# Reshaping an antibody Fv against an Ahrensia response regulator

The starting design was an antibody Fv modelled against a response regulator from Ahrensia, possibly a single domain of that protein.

Target: MVLDASSVIRKVAKRILTSEDMVVVEAKNSAEAISMASAQMPDYIIVDAGMNEGQSEDLIRQLRALDRKKDAKIICCMTQVDLASMMRAKRAGADEFLLKPFDRKQLMSQFRTIRKAA

Starting design: VH: QVQLQESGPGLVKPSETLSLTCTVSGGSISSSNTHLGWIRQPPGKGLEWIGSIILSAGPNYNPSLKSRVTISVDTSKNQFSLKMNSMTAADTAVYYCARLDSYRDPENGPYSSTYIAYWGQGTLVTVSS VL: QSALTQPPSVSGAPGQRVAISCTGSSANIAIHPYYHWYQQLPRTAPKLLIYGGNQRPSGVPDRFSGSQSGTSASLVITGLQPEDEADYFCQSLDLRTLLAVFGTGTKVTVL

The two are predicted to dock like this:
């Protein structure tokens, strides 16, 4: 799942991930993300840290609460390094962090378990 | 001028709990962005990060120690503390408290980094029967 | 790798130049991490020597300089003096885990 208000960011992320044979779902707001995760929990969630006017902590906490098996990797995407905000997001359930703008190499470094067809 | 001083027992028995206090002078620790930490150094060895706390964000611990470490802050006394359970001989070290600060390069705006601006003087903790 | 790699020791005569390397691994992929350096004189607490890769705090002589590129950093001491005999540690931050990581330490010996 790619959750960002920007269609440009979602399309860039989707293009990269699809080229690595991943199935990508997009969400443009927190309500869509919660609805989709309630129906079927993704293996990976990329969450924009700027969602809800920078109040992404509550969203991350809600997504983690829907993850019954605790298997989903939540990647918090942000425009700058802010250690206090990142620590709060990690406490809420974020696993890793990704800085915008990102290239293919930076995005794919978040998916350590991605298996390429030999 | 900010100064940090550790206090606590220098000798702890195996399986017991270490409790150290760091007293900060020359500056308040009550700001929400205050960043404090604990570091240890076994005799003749390198530095090991134990953990830190940002008041607005809470603690962040070294995963190898996380199950037995607690960092807490008492802003009214301008102090913060380290509690470490189940001490063993491998935990014998000099323990340092620290105050961290952040650097942001004006030419590299999205990136900041955190460094140890002030170190305590260190207190040797020996774990012995 | 959870530690930054430094040479165990370097040595030089008074007045000479010494350099200390600090190398991170690919497992410490951080977005342009800044490296910091600490000096630890014998039987004393460490103190800040260089922060932000190349910034000297007040009171640090200009014979100490730092530089960094990618996942590597270097501390350079020019005009080496007897009082520079100490242990030197680099430090960075792993942005994925939010943990500080220290270098393995380098002992500088003045011959």
């Amino acid at each position: 799942m790619v959750l960002d208000a920007s269609s440009v960011i979602r399309k860039v992320a989707k293009r990269i991930l699809t080229s690595e044979d991943m199935v990508v779902v997009e969400a443009k707001n927190s309500a869509e993300a919660i609805s989709m995760a309630s129906a079927q929990m993704p293996d990976y969630i990329i969450v924009d840290a700027g969602m809800n006017e920078g109040q992404s902590e509550d969203l991350i906490r809600q997504l983690r609460a829907l993850d019954r098996k605790k298997d989903a990797k939540i990647i918090c995407c942000m425009t700058q390094v802010d250690l206090a905000s990142m620590m709060r997001a990690k406490r809420a359930g974020a696993d890793e962090f990704l800085l915008k703008p990102f290239d293919r190499k930076q995005l794919m470094s978040q998916f350590r378990t991605i298996r390429k067809a030999a | 001028q900010v100064q940090l001083q550790e206090s606590g027992p220098g000798l702890v028995k195996p399986s017991e709990t270490l409790s150290l206090t760091c007293t900060v002078s020359g500056g308040s620790i009550s700001s929400s962005n205050t960043h404090l930490g604990w570091i240890r150094q076994p005799p003749g060895k390198g530095l090991e990060w134990i953990g830190s706390i940002i008041l607005s964000a809470g603690p962040n611990y070294n995963p190898s120690l996380k199950s037995r470490v607690t960092i807490s802050v008492d802003t009214s006394k301008n102090q913060f503390s380290l509690k470490m359970n189940s001490m063993t001989a491998a935990d014998t070290a000099v323990y340092y408290c620290a105050r961290l600060d952040s650097y942001r390069d004006p030419e590299n705006g999205p990136y900041s980094s955190t460094y140890i601006a002030y170190w305590g003087q260190g207190t040797l903790v020996t774990v012995s029967s | 790798q959870s530690a930054l790699t430094q040479p165990p020791s370097v040595s030089g005569a008074p007045g000479q130049r010494v350099a200390i390397s600090c190398t991170g691994s690919s497992a410490n992929i951080a977005i342009h991490p800044y490296y910091h350096w600490y000096q630890q004189l014998p039987r004393t607490a460490p103190k800040l020597l260089i922060y932000g890769g190349n910034q000297r705090p007040s009171g640090v002589p200009d014979r100490f300089s730092g530089s960094q590129s990618g996942t590597s950093a270097s501390l350079v001491i020019t005009g080496l003096q007897p009082e520079d005999e100490a242990d030197y540690f680099c430090q960075s931050l792993d942005l994925r885990t939010l943990l500080a990581v220290f270098g393995t330490g380098t002992k500088v010996t003045v011959l």

Numbering is sequential along each chain. Binder residues carry HC or LC for heavy or light chain, and unprefixed residues belong to the target. Nothing was measured in the lab: the structures were predicted, and each effect was judged from the computed interface.

The second HC loop lay against a target helix, with HC Ile54 on Leu83, Ala84 and Met87, and its neighbours hydrogen bonding to Arg88 and Arg91. The third HC loop covered Gln80, Val81, Leu83 and Leu99. LC Leu98 nestled between the helix and Phe97, while LC Ile31 rested on Leu99.

## Design 1: HC P59L/Y111I

The backbone of HC Pro59 hydrogen bonded to Arg91, and HC Tyr111 lay against Val81 and Leu99. Predicted binding for HC P59L/Y111I came out level with the starting design, which was retained.

HC Ile111 kept both contacts, suggesting that this nonpolar patch did not require an aromatic ring. HC Leu59 only grazed Met87 and Arg91, and the backbone bonds to Arg91 from HC positions 57 and 59 disappeared without evident net cost.

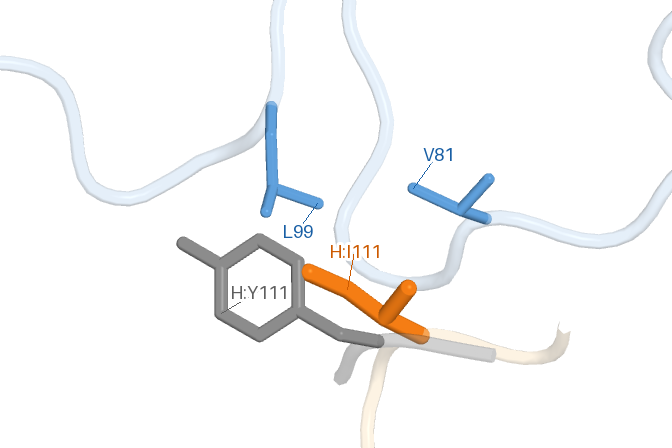
HC Y111I beside Val81 and Leu99, with the old side chain gray, the new one orange and target residues blue. The close-ups each come from a single predicted structure, whose polar contacts are dashed; the text follows the consensus of the predictions, so the two can differ.

## Design 2: HC A57L/S112L

HC Ala57 sat against Ala84 and Met87, its backbone bonded to Arg91, while HC Ser112 hydrogen bonded to the Val81 backbone. HC A57L/S112L pushed predicted binding downward and was dropped.

The complex could not be modelled reliably. Leucine may have crowded the helix at the first site or removed a useful hydroxyl at the second, but the two effects were not separated.

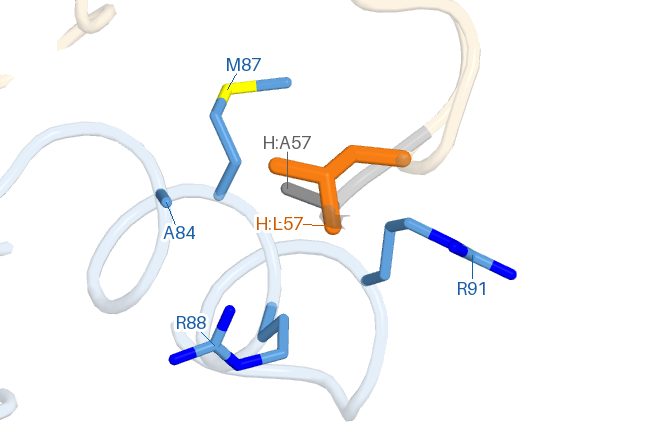
HC A57L with Ala84, Met87, Arg88 and Arg91.

## Design 3: LC L95I/L98K

LC Leu95 touched Val81, and LC Leu98 was surrounded by Leu83, Met86, Met87, Lys90 and Phe97. Bearing LC L95I/L98K, the Fv was predicted to bind far less strongly than the starting design.

No dependable pose emerged. I suspected the lysine, since it would put a charge in a largely hydrophobic pocket beside the positive Lys90, although the isoleucine could have contributed.

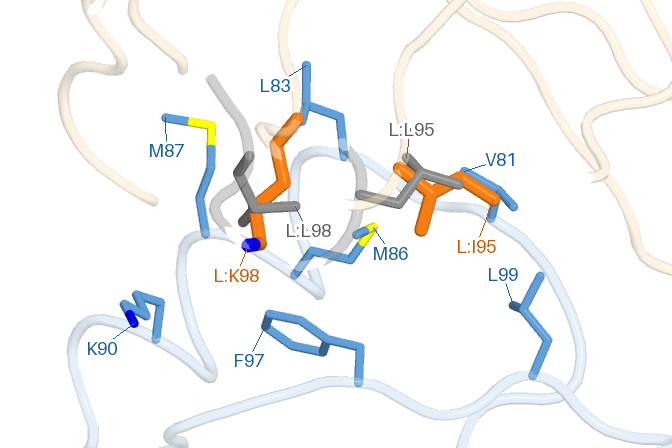
LC L95I/L98K with Val81, Leu83, Met86, Met87, Lys90 and Phe97.

## Design 4: HC G58S

HC Gly58 only brushed Met87 and Arg91. With the starting design as the baseline, HC G58S sharply lowered predicted affinity.

The variant's placement was uncertain, and glycine's sparse contacts did not explain such a loss. The loop may have needed a backbone conformation that glycine adopts most easily, or lacked room for a side chain.

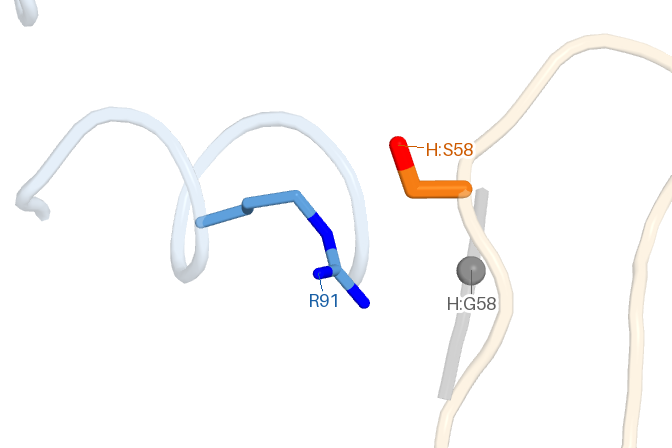
HC G58S near Arg91.

## Design 5: HC G58D

The same glycine, at the edge of Met87 and Arg91, became aspartate. For HC G58D, the computed result was a large loss of binding relative to the starting design.

Again there was no trustworthy pose. Aspartate could in principle pair with Arg91, but losses with both a neutral and an acidic side chain pointed to loop shape or space.

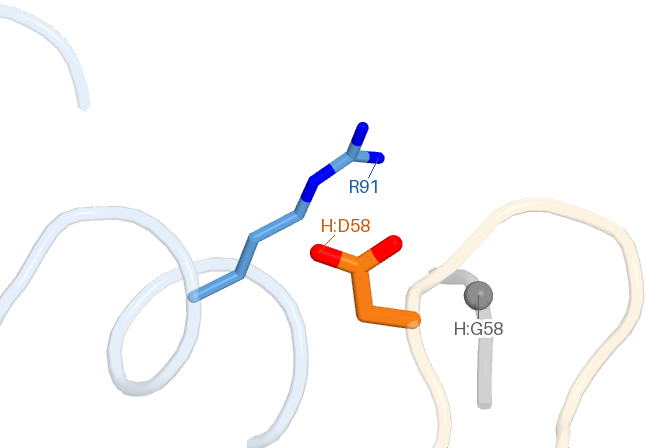
HC G58D near Arg91.

## Design 6: HC S56Y

HC Ser56 hydrogen bonded to Arg88. HC S56Y moved predicted binding down, leaving the starting sequence as the best design so far.

New contacts could not be assigned with confidence. Tyrosine carries its hydroxyl much farther out, so it probably could not reproduce serine's short bond.

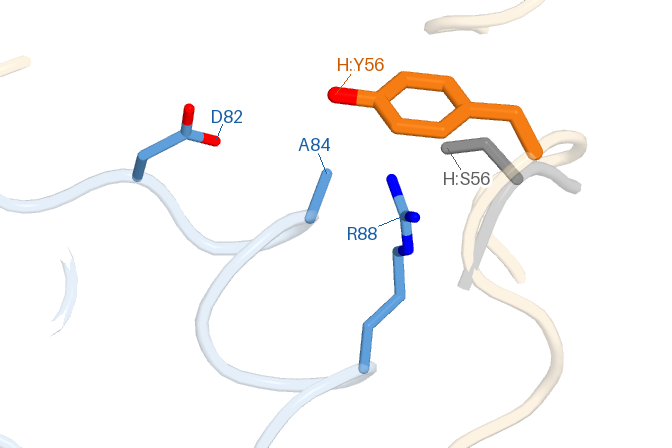
HC S56Y with Asp82, Ala84 and Arg88.

## Design 7: HC P110R

HC Pro110 rested against Gln80. Carrying HC P110R, the Fv was predicted to bind more strongly and became the best design so far.

HC Arg110 made a backbone-to-backbone hydrogen bond with Val81, lay across Leu99 and bonded to the Lys100 backbone. HC Ser112 also gained a main-chain bond with Val81. Replacing proline frees an amide hydrogen, and arginine adds donors at the end of a long arm, so both features may have helped.

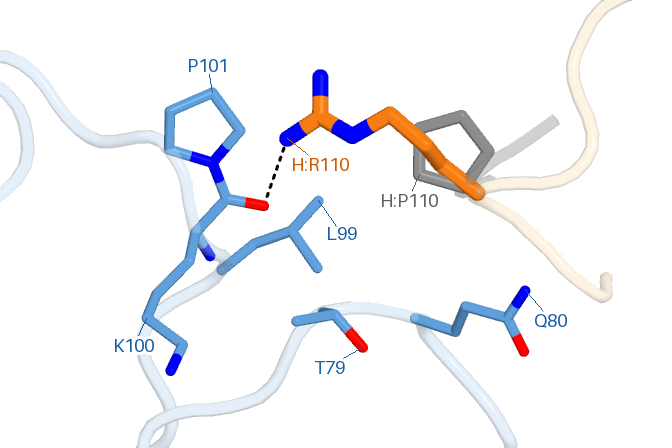
HC P110R with Gln80, Leu99, Lys100 and Pro101.

## Design 8: HC R110D/LC R96Y

HC Arg110 bridged Val81, Leu99 and Lys100, while LC Arg96 formed a salt bridge with Glu96 and sat near the like-charged Lys73. Against the best design so far, HC R110D/LC R96Y lowered predicted affinity, so both arginines stayed.

HC Asp110 kept the Val81 bond and touched Gln80 but lost Leu99 and Lys100, and HC Ser112 lost its new main-chain bond. LC Tyr96 contacted Glu96 and made a backbone bond to Lys90. Either the shorter reach or the missing salt bridge could have been responsible.

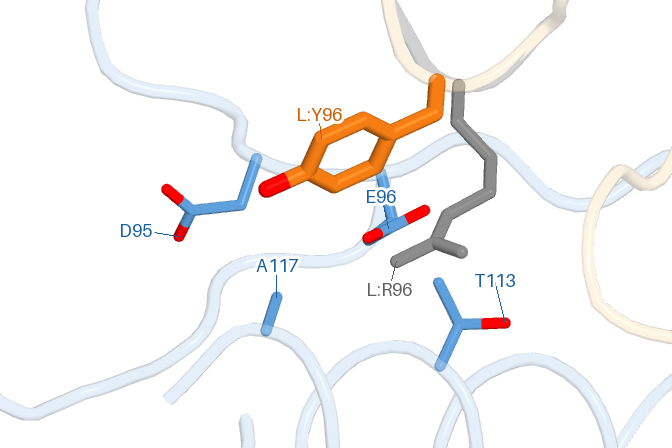
LC R96Y with Asp95, Glu96, Thr113 and Ala117.

## Design 9: LC L95T/A100Q

By now LC Leu95 only skimmed Val81, Met86 and Phe97, and LC Ala100 had no consistent target contact. For LC L95T/A100Q, the result was a gain in predicted binding over the best design so far, and both mutations were carried forward.

LC Thr95 just reached Phe97, and LC Gln100 grazed Leu83. Elsewhere, LC Ile31 settled onto Phe97 and Leu99 and HC Ser56 added a backbone bond to Arg88, while some HC packing against Val81, Met87 and Arg91 was lost. The benefit seemed indirect, perhaps a reseating of the loops, and could not be assigned to either mutation.

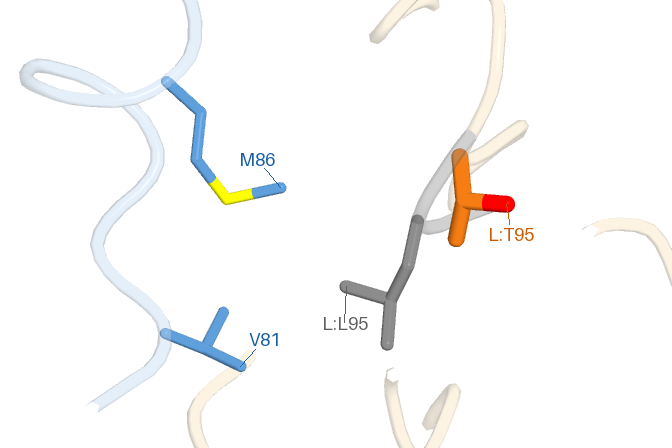
LC L95T with Val81 and Met86.

## Design 10: HC R110T/LC R96N

HC Arg110 now bonded to the backbones of Val81 and Pro101 and leaned on that proline. LC Arg96 made a backbone bond to Lys90. HC R110T/LC R96N pushed predicted binding below the best design so far and was discarded.

HC Thr110 kept the Val81 bond and touched Leu99 but lost Pro101, and LC Asn96 scarcely met Lys90. LC Ile29 also came away from Lys105 and Ser109. Shortening either arginine could have loosened the fit.

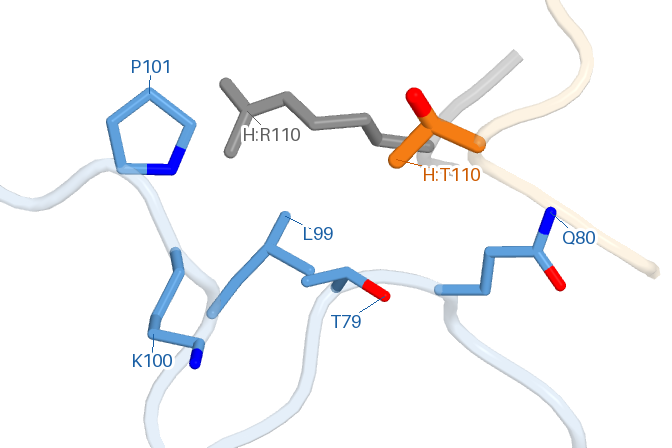
HC R110T with Gln80, Leu99, Lys100 and Pro101.

## Design 11: HC P59T

HC Pro59 held Arg91 through a backbone hydrogen bond. With HC P59T, the Fv was expected to bind less strongly than the best design so far, so proline remained.

The bond survived and HC Tyr111 regained Val81, but LC Ile29 left Lys105 and Ser109, and LC Ile31 left Phe97. Local contacts did not explain the loss. Since leucine had been tolerated in a different background, proline itself was not clearly essential.

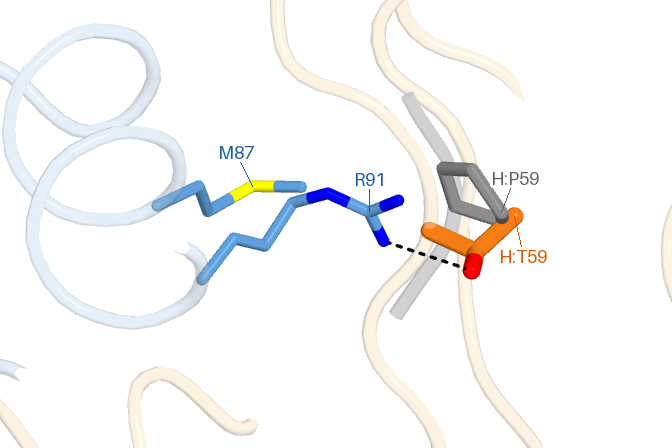
HC P59T with Met87 and Arg91.

## Design 12: HC T114D/LC H32R

HC Thr114 lay against Leu83, whereas LC His32 made no persistent target contact. Relative to the best design so far, HC T114D/LC H32R raised predicted affinity, and the pair was kept.

HC Asp114 still touched Leu83, LC Arg32 found no stable target partner, and LC Ile31 lost its packing against Phe97 and Leu99. These contacts did not account for the gain or reveal which mutation mattered.

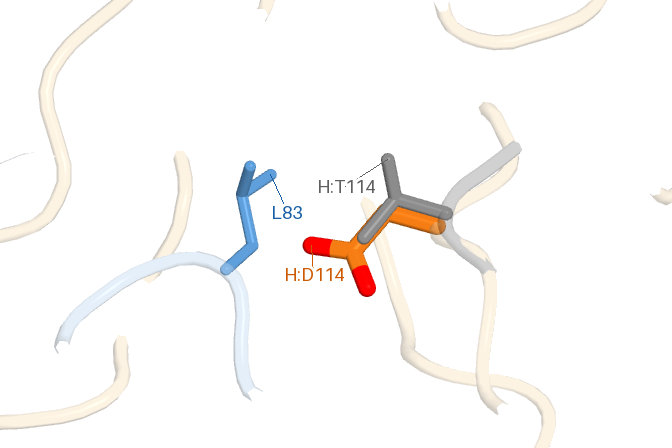
HC T114D beside Leu83.

## Design 13: HC G109L

HC Gly109 made only glancing contact with Gln80. HC G109L left predicted binding basically where it was and was not adopted.

HC Leu109 hardly engaged Gln80 either, so its bulk probably pointed away from the target. HC Arg110 picked up Leu99, while LC Arg96 came near the target's like-charged Arg112.

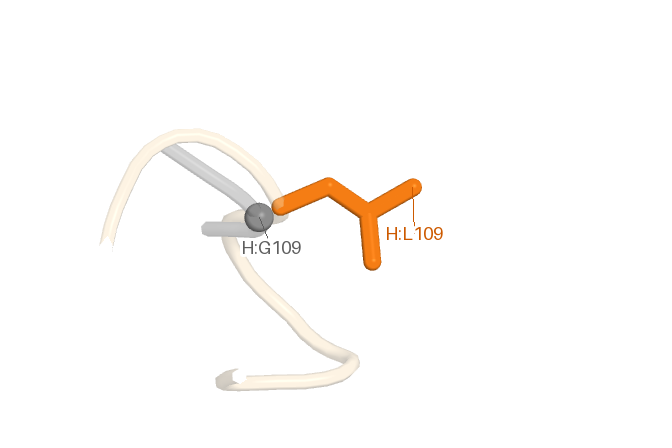
HC G109L, with no target residue close enough to draw.

## Design 14: HC R110Y

HC Arg110 still spanned from Val81 to Pro101. Bearing HC R110Y, the Fv was predicted to bind less strongly than the best design so far.

HC Tyr110 kept only the Val81 backbone bond. HC Ser56 lost a bond to Arg88, although the LC gained packing against Glu96 and Phe97. Aspartate, threonine and tyrosine all made the Val81 bond, so arginine's advantage over them probably lay in reaching the backbone around Lys100 and Pro101.

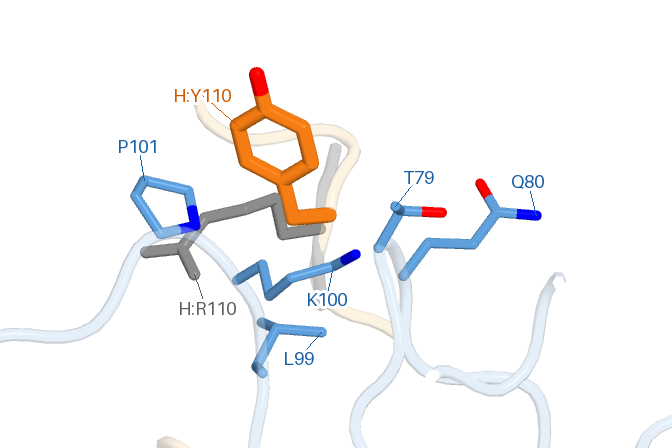
HC R110Y with Gln80, Leu99, Lys100 and Pro101.

## What this target wants from a binder

The overall best was design 12, carrying HC P110R/T114D and LC H32R/L95T/A100Q. It was predicted to bind far better than the start, with a confidently modelled interface.

Final design: VH: QVQLQESGPGLVKPSETLSLTCTVSGGSISSSNTHLGWIRQPPGKGLEWIGSIILSAGPNYNPSLKSRVTISVDTSKNQFSLKMNSMTAADTAVYYCARLDSYRDPENGRYSSDYIAYWGQGTLVTVSS VL: QSALTQPPSVSGAPGQRVAISCTGSSANIAIRPYYHWYQQLPRTAPKLLIYGGNQRPSGVPDRFSGSQSGTSASLVITGLQPEDEADYFCQSLDTRTLLQVFGTGTKVTVL

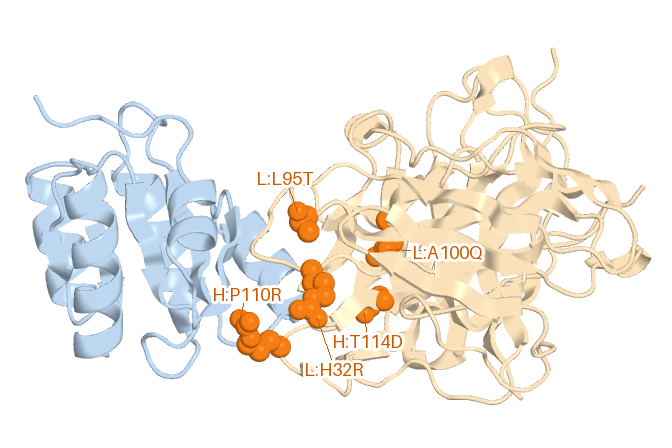
The whole final complex, with the target pale blue, the binder pale orange and side chains that differ from the start as orange spheres.

The predictions favored hydrophobic cover for the surface around Leu83, Met87 and Phe97, supplied chiefly by HC Ile54 and LC Leu98. They favored arginine at HC 110, linking Val81 to Pro101, and accepted either tyrosine or isoleucine at HC 111 against Leu99. In the final model, LC Asn28, LC Ile29 and LC Ala30 extended the footprint over Phe97, Leu98 and the helix from Lys105 to Gln110. LC L95T/A100Q and HC T114D/LC H32R were supported only as pairs.

Beside Arg88 and Arg91, the predictions preferred small residues: serine at HC 56, probably alanine at HC 57 and, above all, glycine at HC 58. They argued against adding bulk to that turn, replacing HC Arg110 and, most likely, burying a charge at LC 98.